Student: The binder covers a surface made mostly of strands, bordered by loops, on the type IX secretion system membrane protein PorP/SprF from Cytophagales. It is a helical minibinder of 75 residues.

Target: MKNYFAAVLIFFCLSASAQQDPLYSQYLNNPFVLNPAYAGLTNNLNFSLGYRSQWAGFEGSPKTINFNSHISLHDNKMGAGLMVISDQIGNSTINEIFGSYSYRINVTDSKILSFGLQAGIANYQIDNSKVNPFDSGDPLFQGNNSETKPSFGFGAILKDDKFFISLSVPRMLSTTIETQGKQASLYTQHYYLMGSYLFFLSERIRFKPSTLLKFVSGAPASVDLNASFIINEKYQAGLLTRSFNTYGLFVQALWNDSFRFGYTFEMPTGSSVGTNFTSHEITIGYRLNALGFHRNNGVLSY

Starting binder: MSQFEEVFDLLLEINKDDPEIVELLKKAKKKTKKLLKEGHEDIAHHLTHAIIIAQNHGNKELIKMLARQLIRVFQ

Backbone model:
């Protein structure tokens, strides 16, 4: 199995020929940002706030704020979640809010299969203050430069204490332009396949390799590879690459069993961006046992 | 690439009577092709969605501003 796993990874790496721009690095420790099936899967109440500044220093560079919360319900048979996202590139902002629901079954005594759905709205806003400064802040004009659309997502997760497999489509969005009987649509279904495994190297040290495959119609497939060490169930440090065109490091720490702090630094190495526009992501999380059956299991892991 | 090509071709047809918008949209279409080949599809989707919204509201000055932003990505 180890030799076939290495061969499969090498084959995927050779097949991934193009650069990709994933929005989050913190999916490594919070899959809820990509998969509604993760809602409540930690068997507690979780809050997470993330901020990502992609290619900092580039004017109009992508900036993302993500707040999410999810909770285990009904003796860990169900989960519910909420996610609020603001994603800005240049003068264009997409604001999203989703509600999530998950349901899970025990496939074996140790293996859980979770299914999830999410639904919400996406609000597109365009700031035209530089084009027409006297209209800036006018509610009538701001309404004319925005649209609100429904958005849906789904996913599935198969996991136990050591492995994690995730398949998801977190957002199904489209925008249509039409005139005089002709129309064109822009669809943005992102398909994610994530796999991770937790090796117990000693009582104090765990090793977690992980991969993420992303498929979008009209773009090359991409692969994220990462590996990290978890020390004393409290501290995590690791390296990541995105399609071998971006390399980064990430750290995370758990304080007093409740608070998580995470930071990721990424540096592109491809010719289109260069090494001057680094990316930074900060995550603050909080977890608690809000219901009687809740347990804070798996420190800095799935 | 075909969905982006279809969108830009329809945008060009709608705005065919405005030479400035046509020039900007042609440059934006070319830039979008480059961004997709380089794996920057999230930026291409985001800004192209914004151009569609601006077109659906009939805001020609906003279409020009957004097309310029797309052209200038990584400049």
């Amino acid at each position: 199995m180890k030799n076939y796993f290495a061969a499969v990874l090498i084959f995927f790496c050779l097949s991934a020929s193009a650069q990709q721009d994933p929005l989050y690095s913190q999916y490594l420790n919070n899959p809820f940002v990509l998969n509604p099936a993760y809602a409540g899967l930690t068997n507690n109440l979780n809050f997470s706030l993330g901020y990502r500044s992609q290619w900092a220093g580039f004017e109009g560079s992508p900036k993302t704020i993500n707040f999410n919360s999810h909770i285990s319900l009904h003796d860990n048979k169900m989960g519910a979640g909420l996610m609020v996202i603001s994603d800005q590139i240049g003068n264009s902002t997409i604001n999203e809010i989703f509600g999530s629901y998950s349901y899970r079954i025990n496939v074996t005594d140790s293996k859980i299969l979770s299914f999830g759905l999410q639904a919400g709205i996406a609000n597109y806003q365009i700031d035209n203050s530089k084009v027409n400064p006297f209209d800036s802040g006018d509610p009538l004009f701001q309404g004319n430069n925005s649209e609100t659309k429904p958005s849906f997502g789904f996913g599935a997760i198969l996991k136990d204490d050591k492995f994690f497999i995730s398949l998801s489509v977190p957002r199904m969005l489209s925008t249509t332009i039409e005139t005089q009987g002709k129309q064109a649509s822009l669809y943005t279904q992102h398909y994610y396949l994530m796999g991770s495994y937790l090796f117990f190297l000693s009582e104090r040290i765990r090793f977690k390799p992980s991969t993420l495959l992303k498929f979008v119609s009209g773009a090359p497939a991409s692969v994220d590879l990462n590996a990290s060490f978890i020390i004393n169930e409290k501290y995590q440090a690791g390296l990541l690459t995105r399609s071998f065109n971006t390399y980064g490091l990430f750290v995370q720490a758990l304080w007093n069993d409740s608070f998580r702090f995470g930071y990721t630094f990424e540096m592109p190495t491809g010719s289109s961006v260069g090494t001057n526009f680094t990316s930074h992501e900060i995550t603050i999380g909080y977890r608690l046992n809000a219901l009687g059956f809740h347990r804070n299991n798996g420190v800095l892991s799935y | 690439m075909s969905q982006f090509e279809e969108v830009f071709d329809l945008l060009l047809e709608i705005n065919k009577d405005d030479p400035e918008i046509v020039e900007l949209l042609k440059k934006a279409k070319k830039k979008t092709k480059k961004l997709l080949k380089e794996g920057h599809e999230d930026i291409a989707h985001h800004l192209t969605h914004a151009i569609i919204i601006a077109q659906n509201h009939g805001n020609k000055e906003l279409i020009k501003m957004l097309a310029r932003q797309l052209i200038r990505v990584f400049q």

How are its mutations judged?

Tutor: Each trial is compared with the parent, the best design so far. All structures and binding effects here are predicted by computation rather than measured in a laboratory.

Student: In helix 3, binder Q55 rests against target I177. What does Q55G do?

Tutor: It is predicted to destabilize the complex greatly, so Q55 stays. No reliable pose emerges. Glycine removes the side chain covering I177 and tends to loosen helices, and either effect could matter.

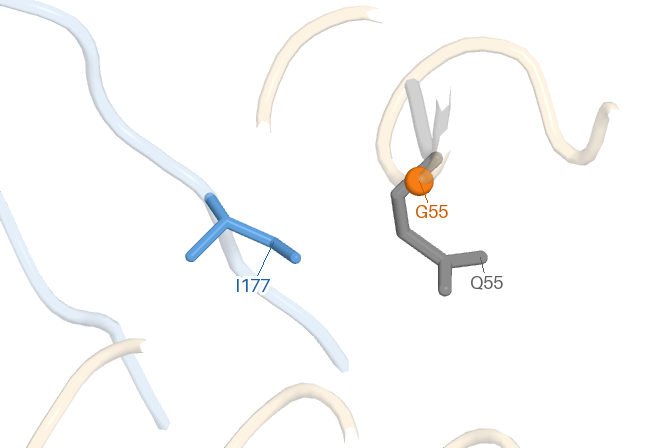
Q55G is overlaid on the parent's pose near target I177, with the old side chain gray, the new one orange and target residues blue. Here and below, any dashes link polar atoms that lie close in one sampled model; the text goes by what most predictions agree on, which may be fewer bonds.

Student: Next door, binder N56 hydrogen-bonds to the backbone of target T176. And N56I?

Tutor: Strong destabilization is predicted, and the parent stands. The binder cannot be placed with confidence. An isoleucine side chain cannot hydrogen-bond, so it may leave that backbone without a partner.

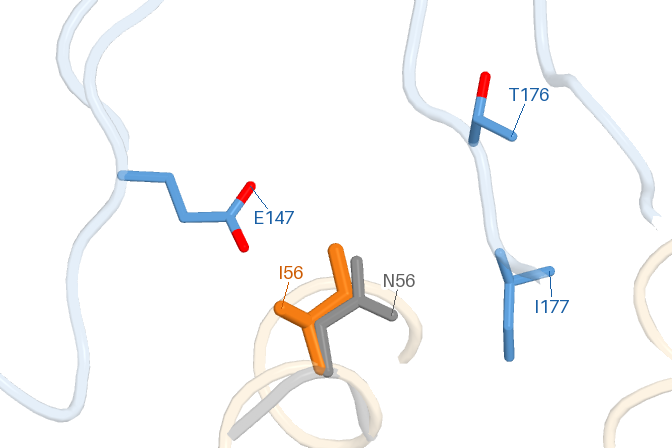
N56I is overlaid on the parent's pose beside target E147, T176 and I177.

Student: Binder G39, in a loop, bonds backbone to backbone with target Q19, Q20 and D21. How does G39W fare?

Tutor: It is predicted to destabilize the complex and is dropped. Its pose is uncertain, but such a close approach probably suits small, flexible glycine better than tryptophan.

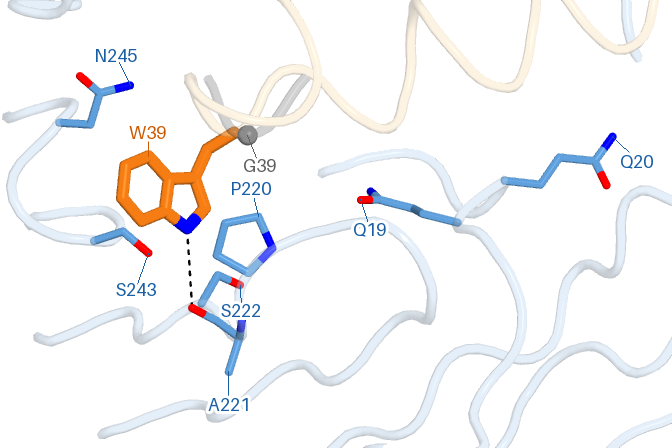
G39W is shown with target residues including Q19, Q20 and P220.

Student: What about F4R, where the helix 1 phenylalanine touches target L186?

Tutor: The prediction is a much less stable complex, so F4 remains. There is no dependable pose to inspect, though a charged arginine is plausibly a poor neighbor for a nonpolar leucine.

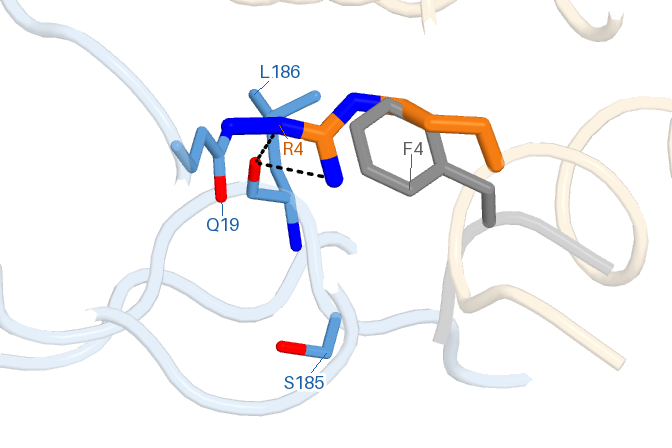
F4R appears with target Q19, S185 and L186.

Student: In helix 4, binder L62 lies against target I126, N128 and N145. What happens with L62A?

Tutor: This is predicted to stabilize the complex, and it becomes the parent. Alanine only grazes those residues, while binder H57 gains contact with target E147. Perhaps leucine crowds this partly polar patch and a methyl group lets the helices settle.

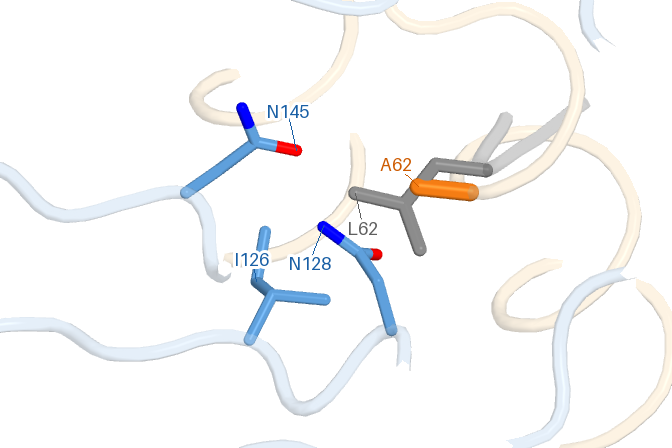
L62A is shown beside target I126, N128 and N145.

Student: Binder K37, in helix 2, has no lasting target contact. Does K37T matter?

Tutor: Predicted stability is about the same, and K37 stays. Threonine also makes no lasting contact, which may explain the tolerance, although binder H57 loses touch with target E147.

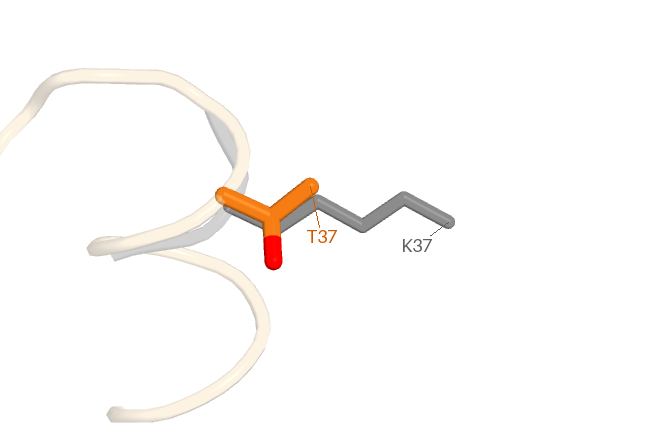
K37T is shown with no target residue near enough to draw.

Student: Binder L11, in helix 1, meets target I177. What of L11G?

Tutor: It is predicted to destabilize the complex and is set aside. Glycine no longer reaches I177. Binder E41 also loses its hydrogen bond to target H190, while binder E38 gains one to target S272. Lost nonpolar packing and a floppier helix are likely causes.

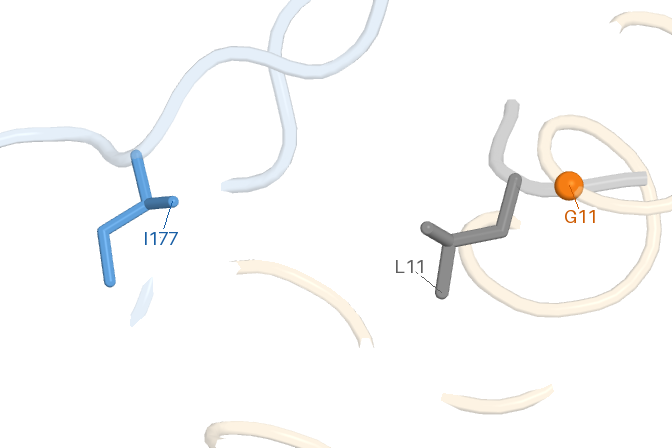
L11G appears opposite target I177.

Student: Binder loop residue N59 hydrogen-bonds to target N145. What does N59Q change?

Tutor: It leaves predicted stability essentially unchanged and is not kept. The longer amide bonds to target N128 and touches L140 and N145. Elsewhere, binder I43 gains contact with target F58 and binder I14 loses target I177, among other shifts that may cancel out.

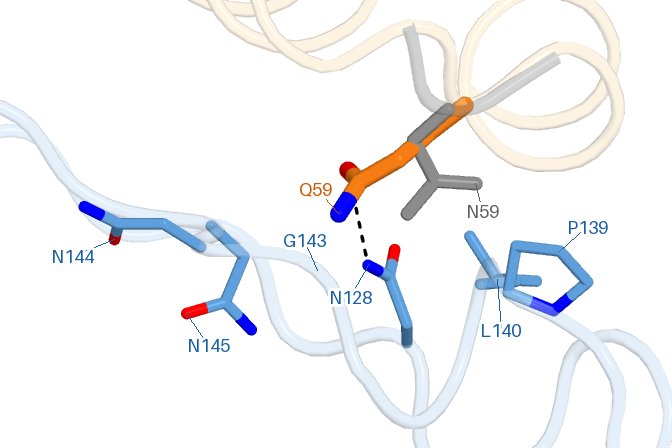
N59Q is shown with target residues including N128, L140 and N145.

Student: Back to binder N56 and its bond to the target's T176 backbone. How about N56S?

Tutor: Destabilization is predicted, so asparagine stays. Serine bonds to target E147 instead, and binder H57 loses its contact there. Together with N56I, this suggests that reaching the backbone takes both polarity and sufficient length.

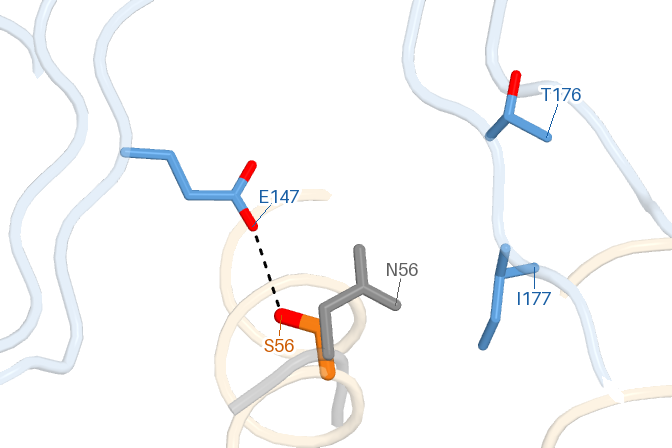
N56S appears beside target E147, T176 and I177.

Student: In helix 2, binder E38 leans on target S272. And E38Y?

Tutor: The complex is predicted to be about as stable as before, and the parent is retained. Tyrosine keeps S272 and adds target Q19, but binder E41 loses its bond to target H190. Extra contact apparently need not bring a net benefit.

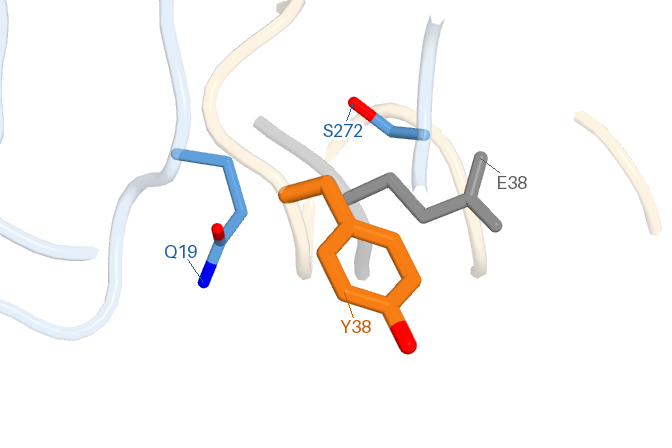
E38Y is shown with target Q19 and S272.

Student: Binder K60, in helix 4, makes no persistent contact with the target. What does K60G do?

Tutor: It is predicted to destabilize the complex, so lysine remains. Glycine makes no persistent contact either, so local contacts don't explain this. A weakened helix might disturb other sites: binder E41 loses its bond to target H190, and binder H57 its contact with target E147.

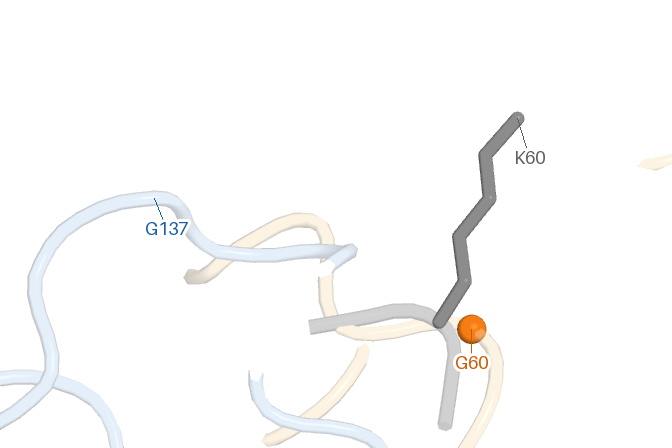
K60G appears near target G137.

Student: In helix 3, binder H45 sits against target L186 and T188. How does H45S compare?

Tutor: It is predicted to stabilize the complex and joins L62A in the parent. Serine hydrogen-bonds to T188, and binder L10, H49 and I52 gain contacts with target A184, S174 and T176, respectively. A small hydroxyl side chain probably suits the threonine while letting the binder lie closer to the strands.

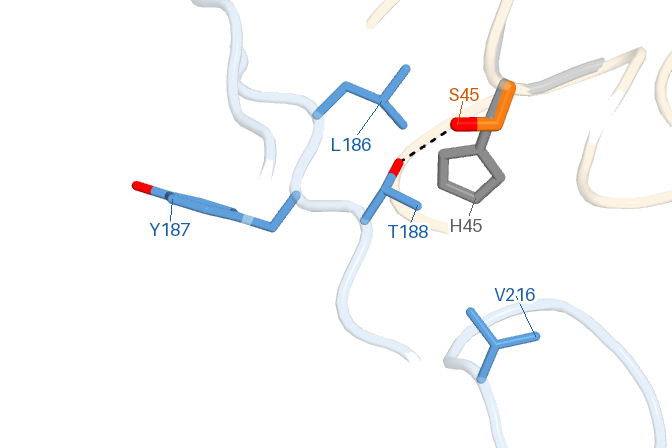
H45S is shown with target L186, Y187, T188 and V216.

Student: In this parent, binder N59 touches target F141 and N145 and hydrogen-bonds to the latter. What does N59Q do here?

Tutor: Now it is predicted to destabilize the complex greatly, and N59 stays. Glutamine keeps the N145 bond but loses F141. Farther off, binder Q3, G39 and E41 lose contacts with target L186, D21 and V216, respectively. The parents for the N59Q trials differ only by H45S, so the binder's adjusted seating may leave less room for a longer side chain, though the contacts don't establish that.

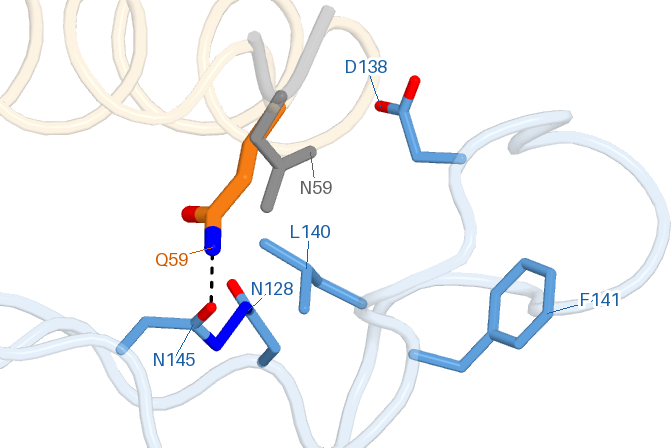
N59Q appears with target residues including N128, F141 and N145.

Student: Binder I53, in helix 3, contacts target Y124, I126, E147 and T175. What about I53V?

Tutor: Stabilization is predicted, and the mutation is carried forward. Valine gives up T175, keeps the rest and adds target N145 and S146. Target E147 gains a hydrogen bond from binder N56 while losing contact with binder H57. Trimming a carbon seems to improve the fit while preserving nonpolar packing.

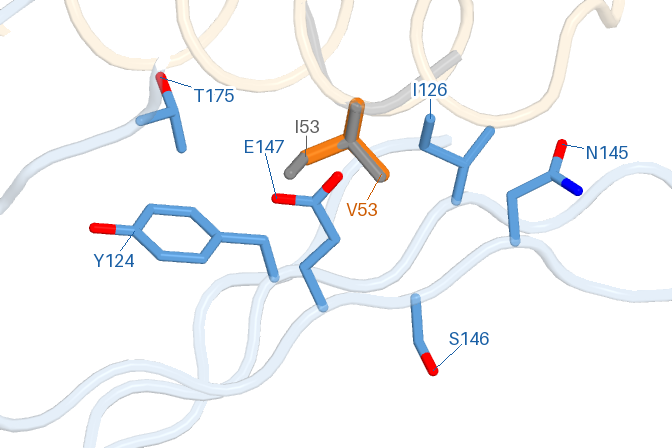
I53V is shown among target Y124, I126, N145, S146, E147 and T175.

Student: Binder F74, in the terminal loop, nestles against target W55 and V273. What follows from F74G?

Tutor: It is predicted to destabilize the complex severely and is dropped. Glycine forms a backbone hydrogen bond with target G274, but the ring's packing is gone. Binder D42 also loses its hydrogen bond to target H190 and its salt bridge with target K214. The ring likely anchors this end of the binder.

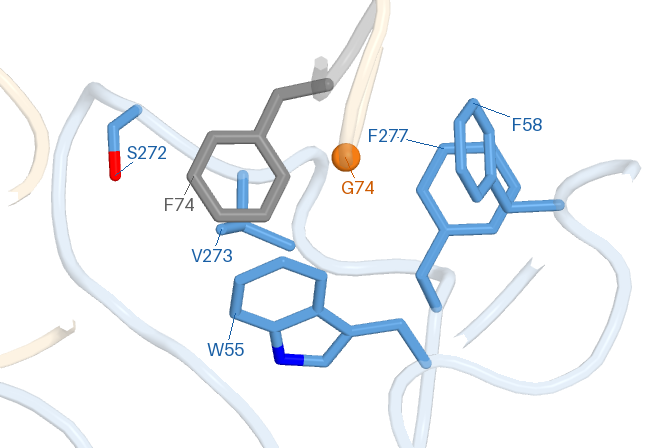
F74G appears with target W55, F58, S272, V273 and F277.

Student: Which design is best overall?

Tutor: The one combining H45S, I53V and L62A, predicted to form a far more stable complex than the start, with a confidently modelled interface.

Final binder: MSQFEEVFDLLLEINKDDPEIVELLKKAKKKTKKLLKEGHEDIASHLTHAIIVAQNHGNKEAIKMLARQLIRVFQ

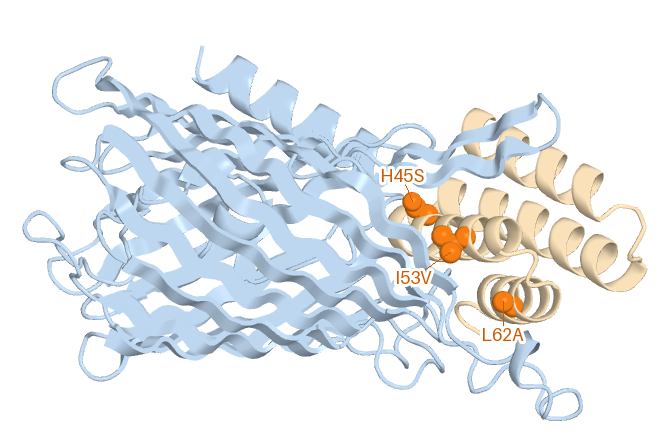
The whole final complex is shown with the target pale blue, the binder pale orange and the side chains changed by H45S, I53V and L62A as orange spheres.

Student: So what does this target want from a binder?

Tutor: The predictions favor substantial nonpolar side chains over the target's hydrophobic patches: binder F4 on target L186, L11 on I177, and F74 on W55 and V273. They also favor polar groups of suitable reach, with binder N56 at the target's T176 backbone and N59 at N145. Binder H46 and H49 make broad contact with the strands, and E13 and D42 pair with target K182 and K214, but no trial tests those positions.

Where helices 3 and 4 meet the target at positions 45, 53 and 62, smaller residues are preferred: serine beside target T188, valine against Y124 and I126, and alanine near N128. Shrinking is no general rule, however. The predictions argue against glycine at binder positions 11, 55, 60 and 74, isoleucine or serine at 56, arginine at 4, tryptophan in place of G39, and glutamine at 59 once S45 is present.